Reshaping a minibinder against the DNA/RNA-binding protein Alba

A tyrosine marks this site on Alba, a DNA/RNA-binding protein from unclassified Methanomassiliicoccales. Its ring lies beside a largely nonpolar stretch of helix that ends in a pair of glutamates. All structures and binding effects described here are computed predictions, and none has been measured.

Target sequence, possibly one domain of the protein: MFEGNVMFVGKKPIMSYVLTAVPKLEELGGLTVRARGMSISKAVDIALILQDRYVKECHIDAIDIRTEVLDGENGEKVKVSSIEIRLSSPVTTAK

Starting binder, 91 residues: SGEGYRRLIRILRELRDAVRAGADEDTIMEILIKIHNQHEENRDGAEGNPEESRKVQRILEIFKRVQLRLKHGENPEEYIEQMIEVAREVA

Predicted structure:
């Protein structure tokens, strides 16, 4: 699910990703949400729920979409859509 | 109505018991999702009531502290009890 401050979106429920991401975004001040293909809309939902409900001070700093080329069977190239959503938040935790 | 907050209290006690029992991460996550879902239902029900909405927002802020403690492997019970106390004030 995580590599550093990058979260890869898969088949788990959206709220699993959101709840895992909240402490990470608040603690690190940044989080990148990545997804491919069918998971792209889920990544957008996750980012918006974080901003709208949980970490209201966070900002969507960048949205990068691109075509990724992956190796298919027999050496064929397979193109997939991908998204990368970069979030930032002030690193200020009230005690 | 107070039923949503009483239900939230029951789920919070479930979380406390699971933490005490050393439940695995998947079990803890399932309970956290239940808390989130009940909190969102209570938030929707509090729409248009500033006093209730403020208490609902405070519950969310404490819930973030619970999540942080759990991420760090620290005991979250102090914050679970605080959530229960605020929920009782609304119920």
């Amino acid at each position: 699910m995580f590599e550093g401050n990058v979260m890869f979106v898969g088949k788990k429920p959206i709220m699993s990703y959101v709840l895992t991401a909240v402490p990470k975004l608040e603690e690190l001040g940044g989080l990148t949400v990545r997804a491919r293909g069918m998971s792209i809309s889920k990544a957008v939902d996750i980012a918006l729920i974080l901003q709208d409900r949980y970490v209201k001070e966070c900002h969507i700093d960048a949205i990068d979409i691109r075509t990724e080329v992956l190796d298919g069977e027999n050496g064929e190239k397979v193109k997939v859509s991908s998204i990368e959503i970069r979030l930032s938040s002030p690193v200020t935790t009230a005690k | 109505s107070g039923e949503g907050y009483r239900r939230l209290i029951r789920i919070l006690r479930e979380l406390r018991d699971a933490v005490r029992a050393g439940a695995d991460e998947d079990t803890i996550m399932e309970i956290l999702i239940k808390i989130h879902n009940q909190h969102e239902e209570n938030r929707d029900g509090a729409e248009g009531n500033p006093e209730e909405s403020r208490k609902v927002q405070r519950i969310l802020e404490i819930f973030k502290r619970v999540q942080l403690r759990l991420k760090h492997g620290e005991n979250p019970e102090e914050y679970i009890e605080q959530m229960i106390e605020v929920a009782r004030e609304v119920a």

The binder meets the site with its second and third helices. Helix 2 faces the target's M15, S16, L19 and R53, helix 3 runs past its L19, V22, P23, E26 and E27, and both reach the tyrosine, Y54. Each mutant is made from, and compared with, the best design so far, called the baseline. Every swap is in the binder.

Q: R69, on helix 3, has no lasting contact with the target. What does R69K do?

A: The modelled interface improves, and this mutant becomes the baseline. K69 makes no lasting contact either, although the binder's F63 now touches the target's Y54. The contacts at position 69 do not explain the gain.

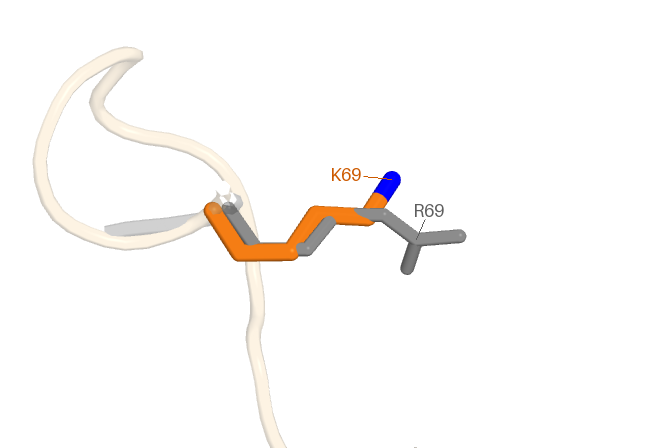
R69K, with the old side chain gray and the new one orange; target residues, blue in these close-ups, are too distant to appear here. Each close-up shows one of several predicted models, with close polar atoms joined by dashes; the description keeps to bonds found in a majority of the models.

Q: I33, on helix 2, rests against the target's M15. What follows from I33G?

A: The modelled interface deteriorates sharply, so I33 stays. The mutant has no reliable placement on the target. Glycine removes the side chain and tends to loosen helices, and either effect could be responsible.

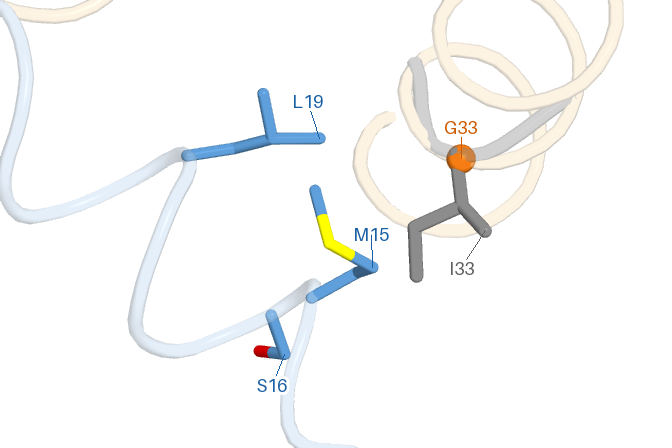
I33G overlaid on the baseline's pose, with target M15, S16 and L19.

Q: K71, on helix 3, touches the target's P23 and K24 and forms a salt bridge with its E27. How does K71M fare?

A: It improves the modelled interface and is carried forward. Methionine gives up the salt bridge but still lies against P23 and K24. It probably suits the proline ring and the lysine's hydrocarbon stem, without bringing a second positive charge near K24.

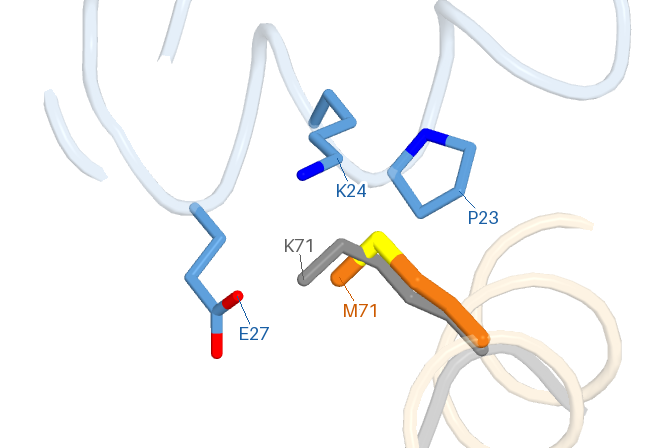
K71M beside target P23, K24 and E27.

Q: L68, on helix 3, leans on the target's P23 and E27. What happens with L68R?

A: The modelled interface improves, and R68 joins the baseline. The arginine forms salt bridges with E26 and E27, suggesting that a long, positive side chain matches this acidic edge better than leucine does.

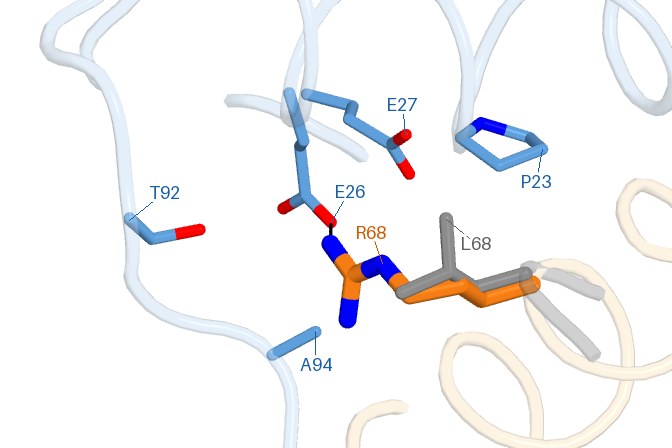
L68R with target P23, E26, E27, T92 and A94.

Q: The binder's M71 lies against the target's P23 and K24. What is the effect of M71Q?

A: The modelled interface deteriorates greatly, and M71 remains. Glutamine keeps both contacts and even adds a hydrogen bond to the backbone of the target's T20. That bond may not repay the cost of taking a polar amide out of water.

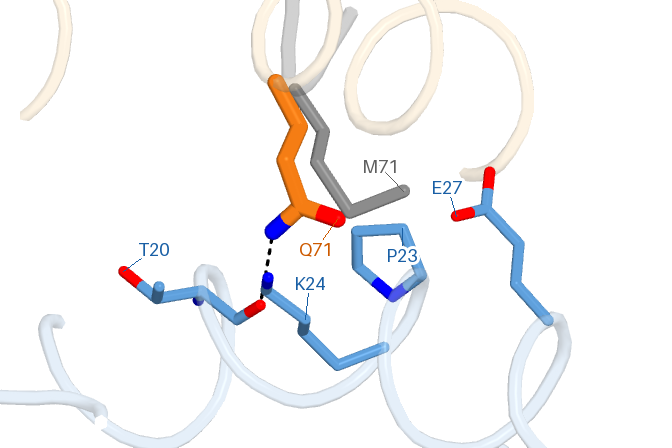
M71Q near target T20, P23, K24 and E27.

Q: R43, on helix 2, lies against the target's R53, bringing two positive charges close. What comes of R43L?

A: The swap makes the modelled interface deteriorate and is dropped. Leucine still touches R53 and removes the apparent repulsion, so the contacts offer no clear explanation. Arginine's reach or polarity may matter at this position.

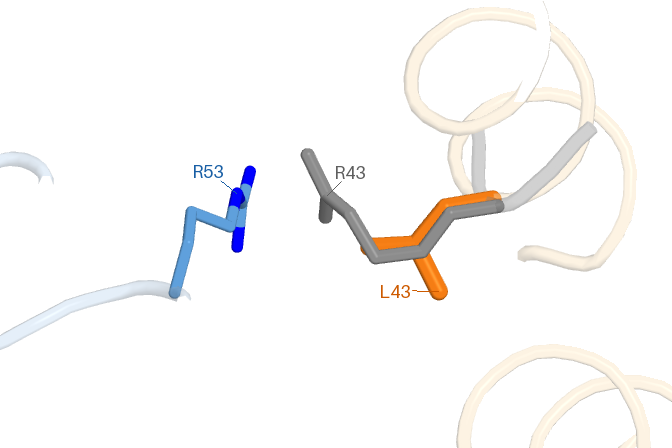
R43L next to target R53.

Q: F63, on helix 3, contacts the target's L19 and Y54. How does the design respond to F63I?

A: Its modelled interface deteriorates severely, so F63 is kept. No dependable bound arrangement emerges. Isoleucine is also nonpolar, but its shorter, branched shape probably cannot span L19 and Y54 as the flat ring does.

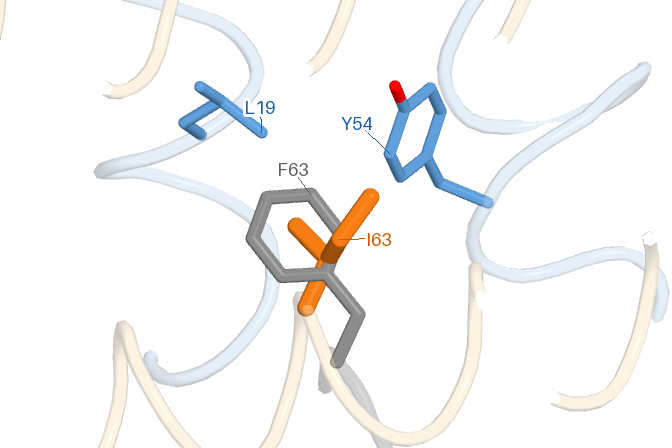
F63I with target L19 and Y54.

Q: M29, on helix 2, sits against the target's S16 and L19. What does M29Q bring?

A: A large deterioration of the modelled interface leaves the baseline as it is. Glutamine only grazes the target's S16, L19 and T20. It is close to methionine in length, so its polar tip is the likely misfit beside L19.

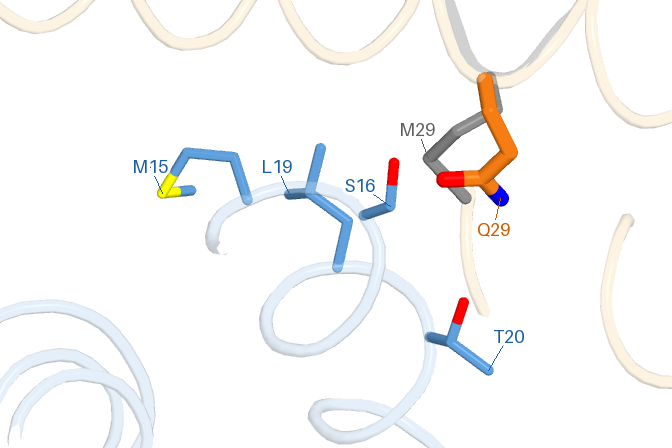
M29Q with target M15, S16, L19 and T20.

Q: Back on helix 3, M71 touches the target's P23 and K24. What about M71F?

A: The modelled interface deteriorates markedly, and methionine stays. Phenylalanine touches the same residues, so the contacts alone do not explain the loss. Taken with lysine and glutamine, it suggests that the position favors a side chain that is both nonpolar and flexible.

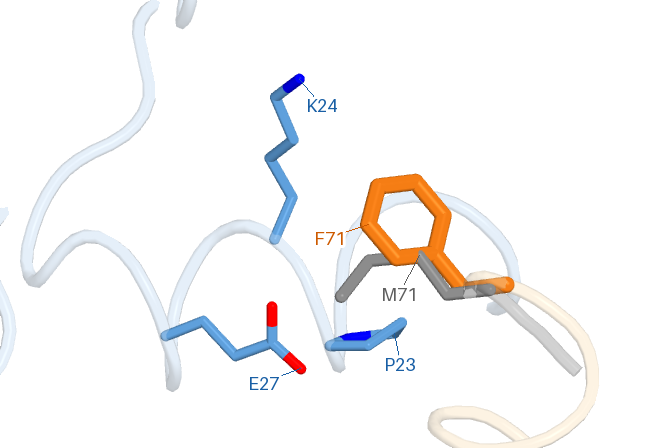
M71F beside target P23, K24 and E27.

Q: L32, on helix 2, makes only glancing contact with the target's L19. How does L32Y turn out?

A: The modelled interface deteriorates steeply, and L32 is retained. The prediction cannot place this mutant with any certainty. A bulky ring with a hydroxyl may crowd the interface or disturb the packing of the binder's own helices.

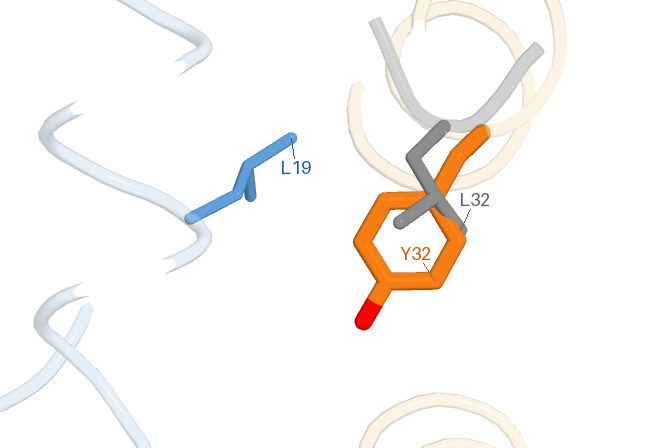
L32Y near target L19.

Q: K64, on helix 3, touches the target's V22, E26 and Y54, with a salt bridge to E26 and a hydrogen bond to the Y54 backbone. What does K64Y do?

A: The modelled interface deteriorates heavily, so the swap is discarded. The binder no longer settles into a trustworthy position. Tyrosine cannot form the salt bridge, and its ring probably fits poorly where the slim lysine lies.

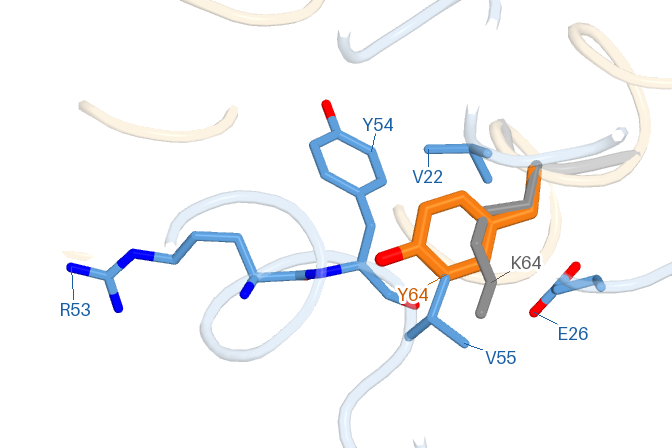
K64Y overlaid on the baseline's pose, with target V22, E26, R53, Y54 and V55.

Q: The same binder lysine links the target's E26 and Y54 backbone. What results from K64E?

A: Here too the modelled interface deteriorates greatly, and K64 stays. No convincing placement is found. Glutamate would likely repel E26 and cannot donate a hydrogen bond to a backbone carbonyl. Both swaps point to a need for lysine's positive tip.

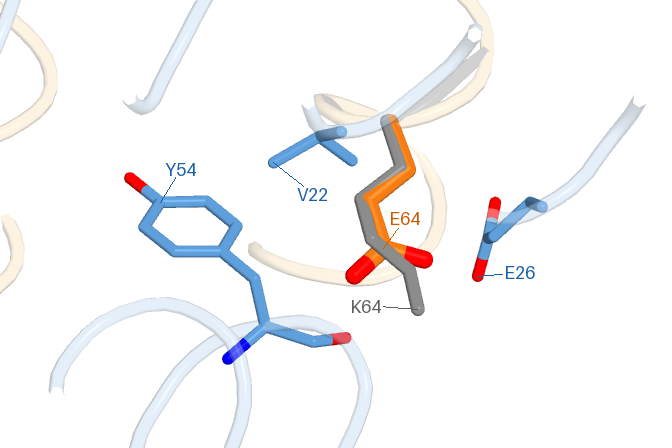
K64E overlaid on the baseline's pose, with target V22, E26 and Y54.

Q: The binder's R43 touches the like-charged R53 of the target. How does R43M compare?

A: With methionine the modelled interface deteriorates, so arginine remains. M43 has no persistent target contact. Since both nonpolar replacements lose ground, the nearby like charge seems to cost less than arginine contributes, though what it contributes is unclear.

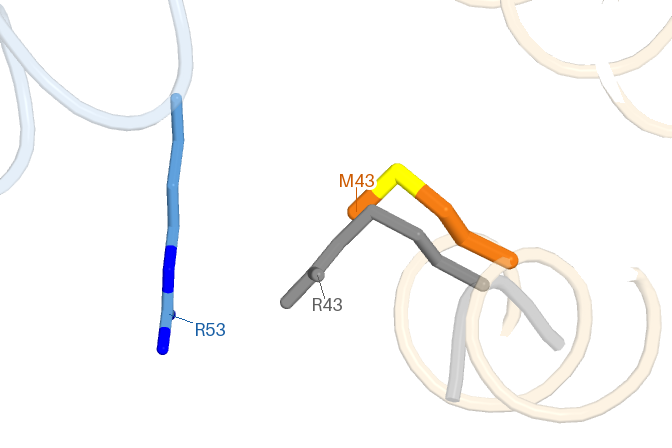
R43M next to target R53.

Q: R68, on helix 3, forms salt bridges with the target's E26 and E27. What follows from R68Y?

A: The modelled interface deteriorates, and the baseline keeps R68. Tyrosine rests against the target's P23 and A94 instead. Those contacts apparently do not make up for losing a positive charge near the glutamates.

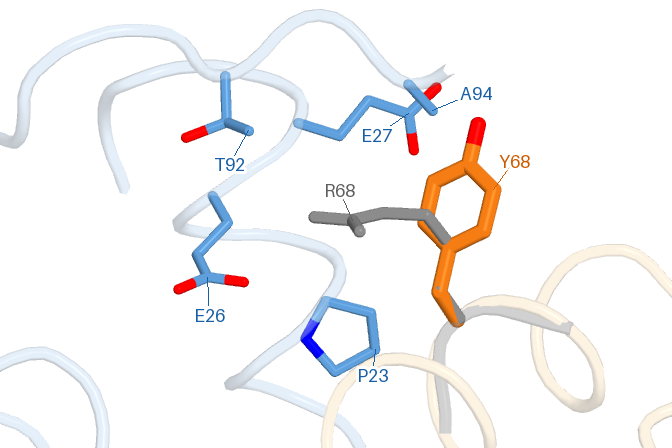
R68Y with target P23, E26, E27, T92 and A94.

Q: H72, on helix 3, makes a hydrogen bond to the target's E27. What happens with H72N?

A: The modelled interface deteriorates by a wide margin, so H72 stays. Asparagine scarcely reaches E27. It can donate hydrogen bonds, but is probably too short to make this one.

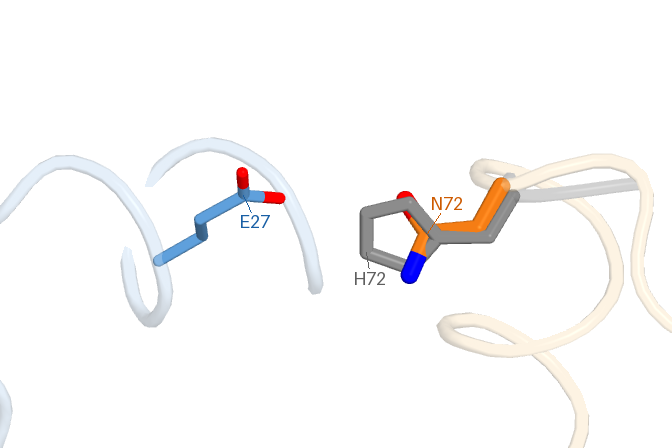
H72N beside target E27.

Q: N49 sits in a binder loop, with no lasting target contact. What is the effect of N49D?

A: The modelled interface is essentially unchanged, and the swap is not adopted. D49 also stays clear of the target. The binder's R68 loses its salt bridge to the target's E26, which hints that this particular bridge is dispensable.

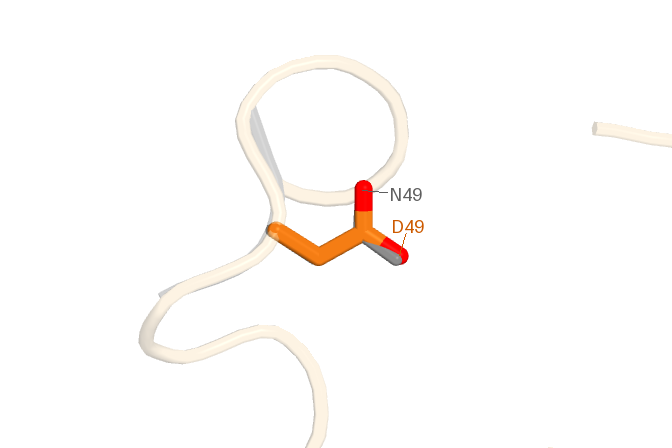
N49D, with no target residue near enough to draw.

Q: On helix 2, M29 contacts the target's S16 and L19. How does M29L fare?

A: The modelled interface deteriorates sharply, leaving M29 in place. Leucine touches the target's T20 instead of S16 and L19. Together with the glutamine mutant, this suggests that the position needs methionine's unbranched reach as well as its nonpolar character.

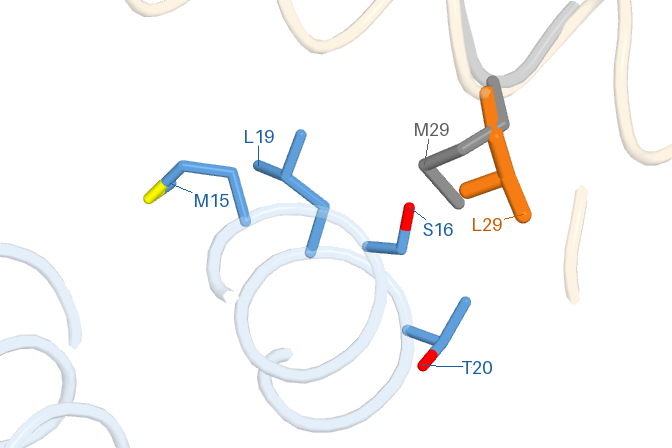
M29L with target M15, S16, L19 and T20.

Q: Q67, on helix 3, lies against the target's V22 and P23. What does Q67L bring?

A: The modelled interface improves, and this mutant becomes the baseline. Leucine keeps both contacts and adds the target's L19. All of these partners are nonpolar, so a hydrocarbon side chain plausibly covers them better than an amide.

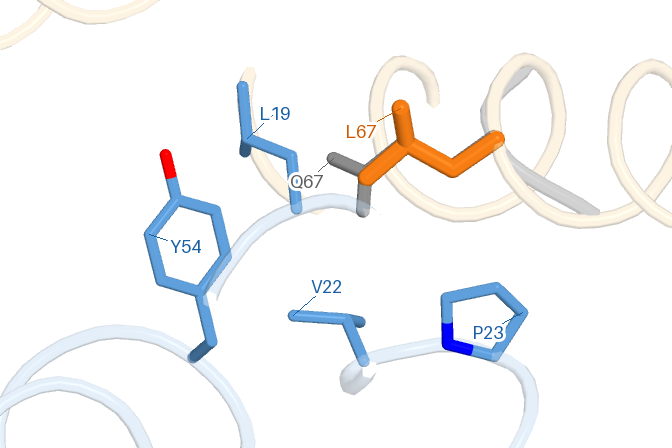
Q67L with target L19, V22, P23 and Y54.

Q: I33, on helix 2, now touches the target's M15 and S16. What comes of I33V?

A: The modelled interface holds about level, and the baseline keeps I33. Valine retains only M15. Elsewhere, the binder's R43 gains a hydrogen bond to the backbone of target R53, while its K64 and L67 no longer nestle against target E26 and L19, respectively. Set beside glycine, valine suggests that a modest nonpolar side chain is enough here.

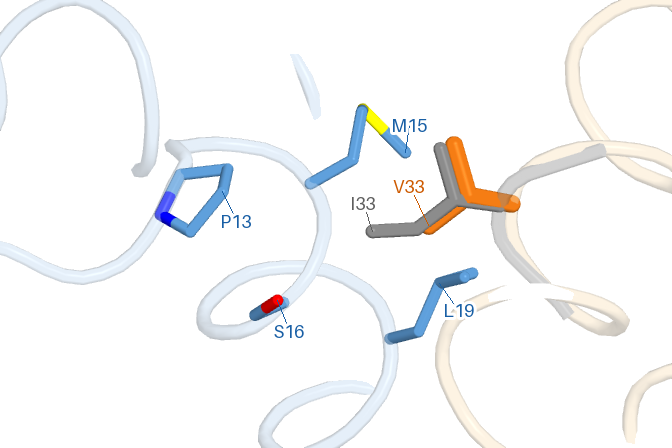
I33V with target P13, M15, S16 and L19.

The best design overall carries R69K, K71M, L68R and Q67L. Its interface is confidently predicted and greatly improved over that of the starting model.

Final sequence: SGEGYRRLIRILRELRDAVRAGADEDTIMEILIKIHNQHEENRDGAEGNPEESRKVQRILEIFKRVLRKLMHGENPEEYIEQMIEVAREVA

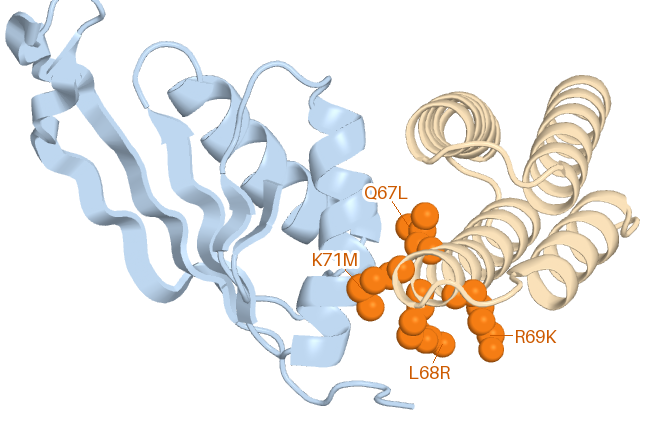
The whole final complex, with the target pale blue, the binder pale orange and the side chains that differ from the start as orange spheres.

The predictions favor a binder that covers the target's nonpolar stretch with closely fitted side chains. On helix 2, that means methionine at 29 against S16 and L19, and isoleucine or valine at 33 against M15. On helix 3, it means phenylalanine at 63 across L19 and Y54, leucine at 67 over L19, V22 and P23, and flexible methionine at 71 beside P23 and K24.

Along the target's acidic edge, they favor positive charges and hydrogen-bond donors with enough reach: lysine at 64 for E26 and the Y54 backbone, histidine at 72 for E27, and arginine at 68. In the final model that arginine touches P23 and E27 without salt bridges, so its exact pairing is uncertain. Arginine is also preferred at 43, despite the target's nearby R53 and K56. The binder's H36 and L60 contact Y54, and its E40 pairs with R53, but no swap tests them.

The changes to avoid, as modelled, are glycine at 33, polar amides at 29 or 71, branched replacements at 29 or 63, and aromatic rings at 32, 64, 68 or 71. The predictions also disfavor a negative charge at 64, a shorter donor at 72 and a nonpolar side chain at 43.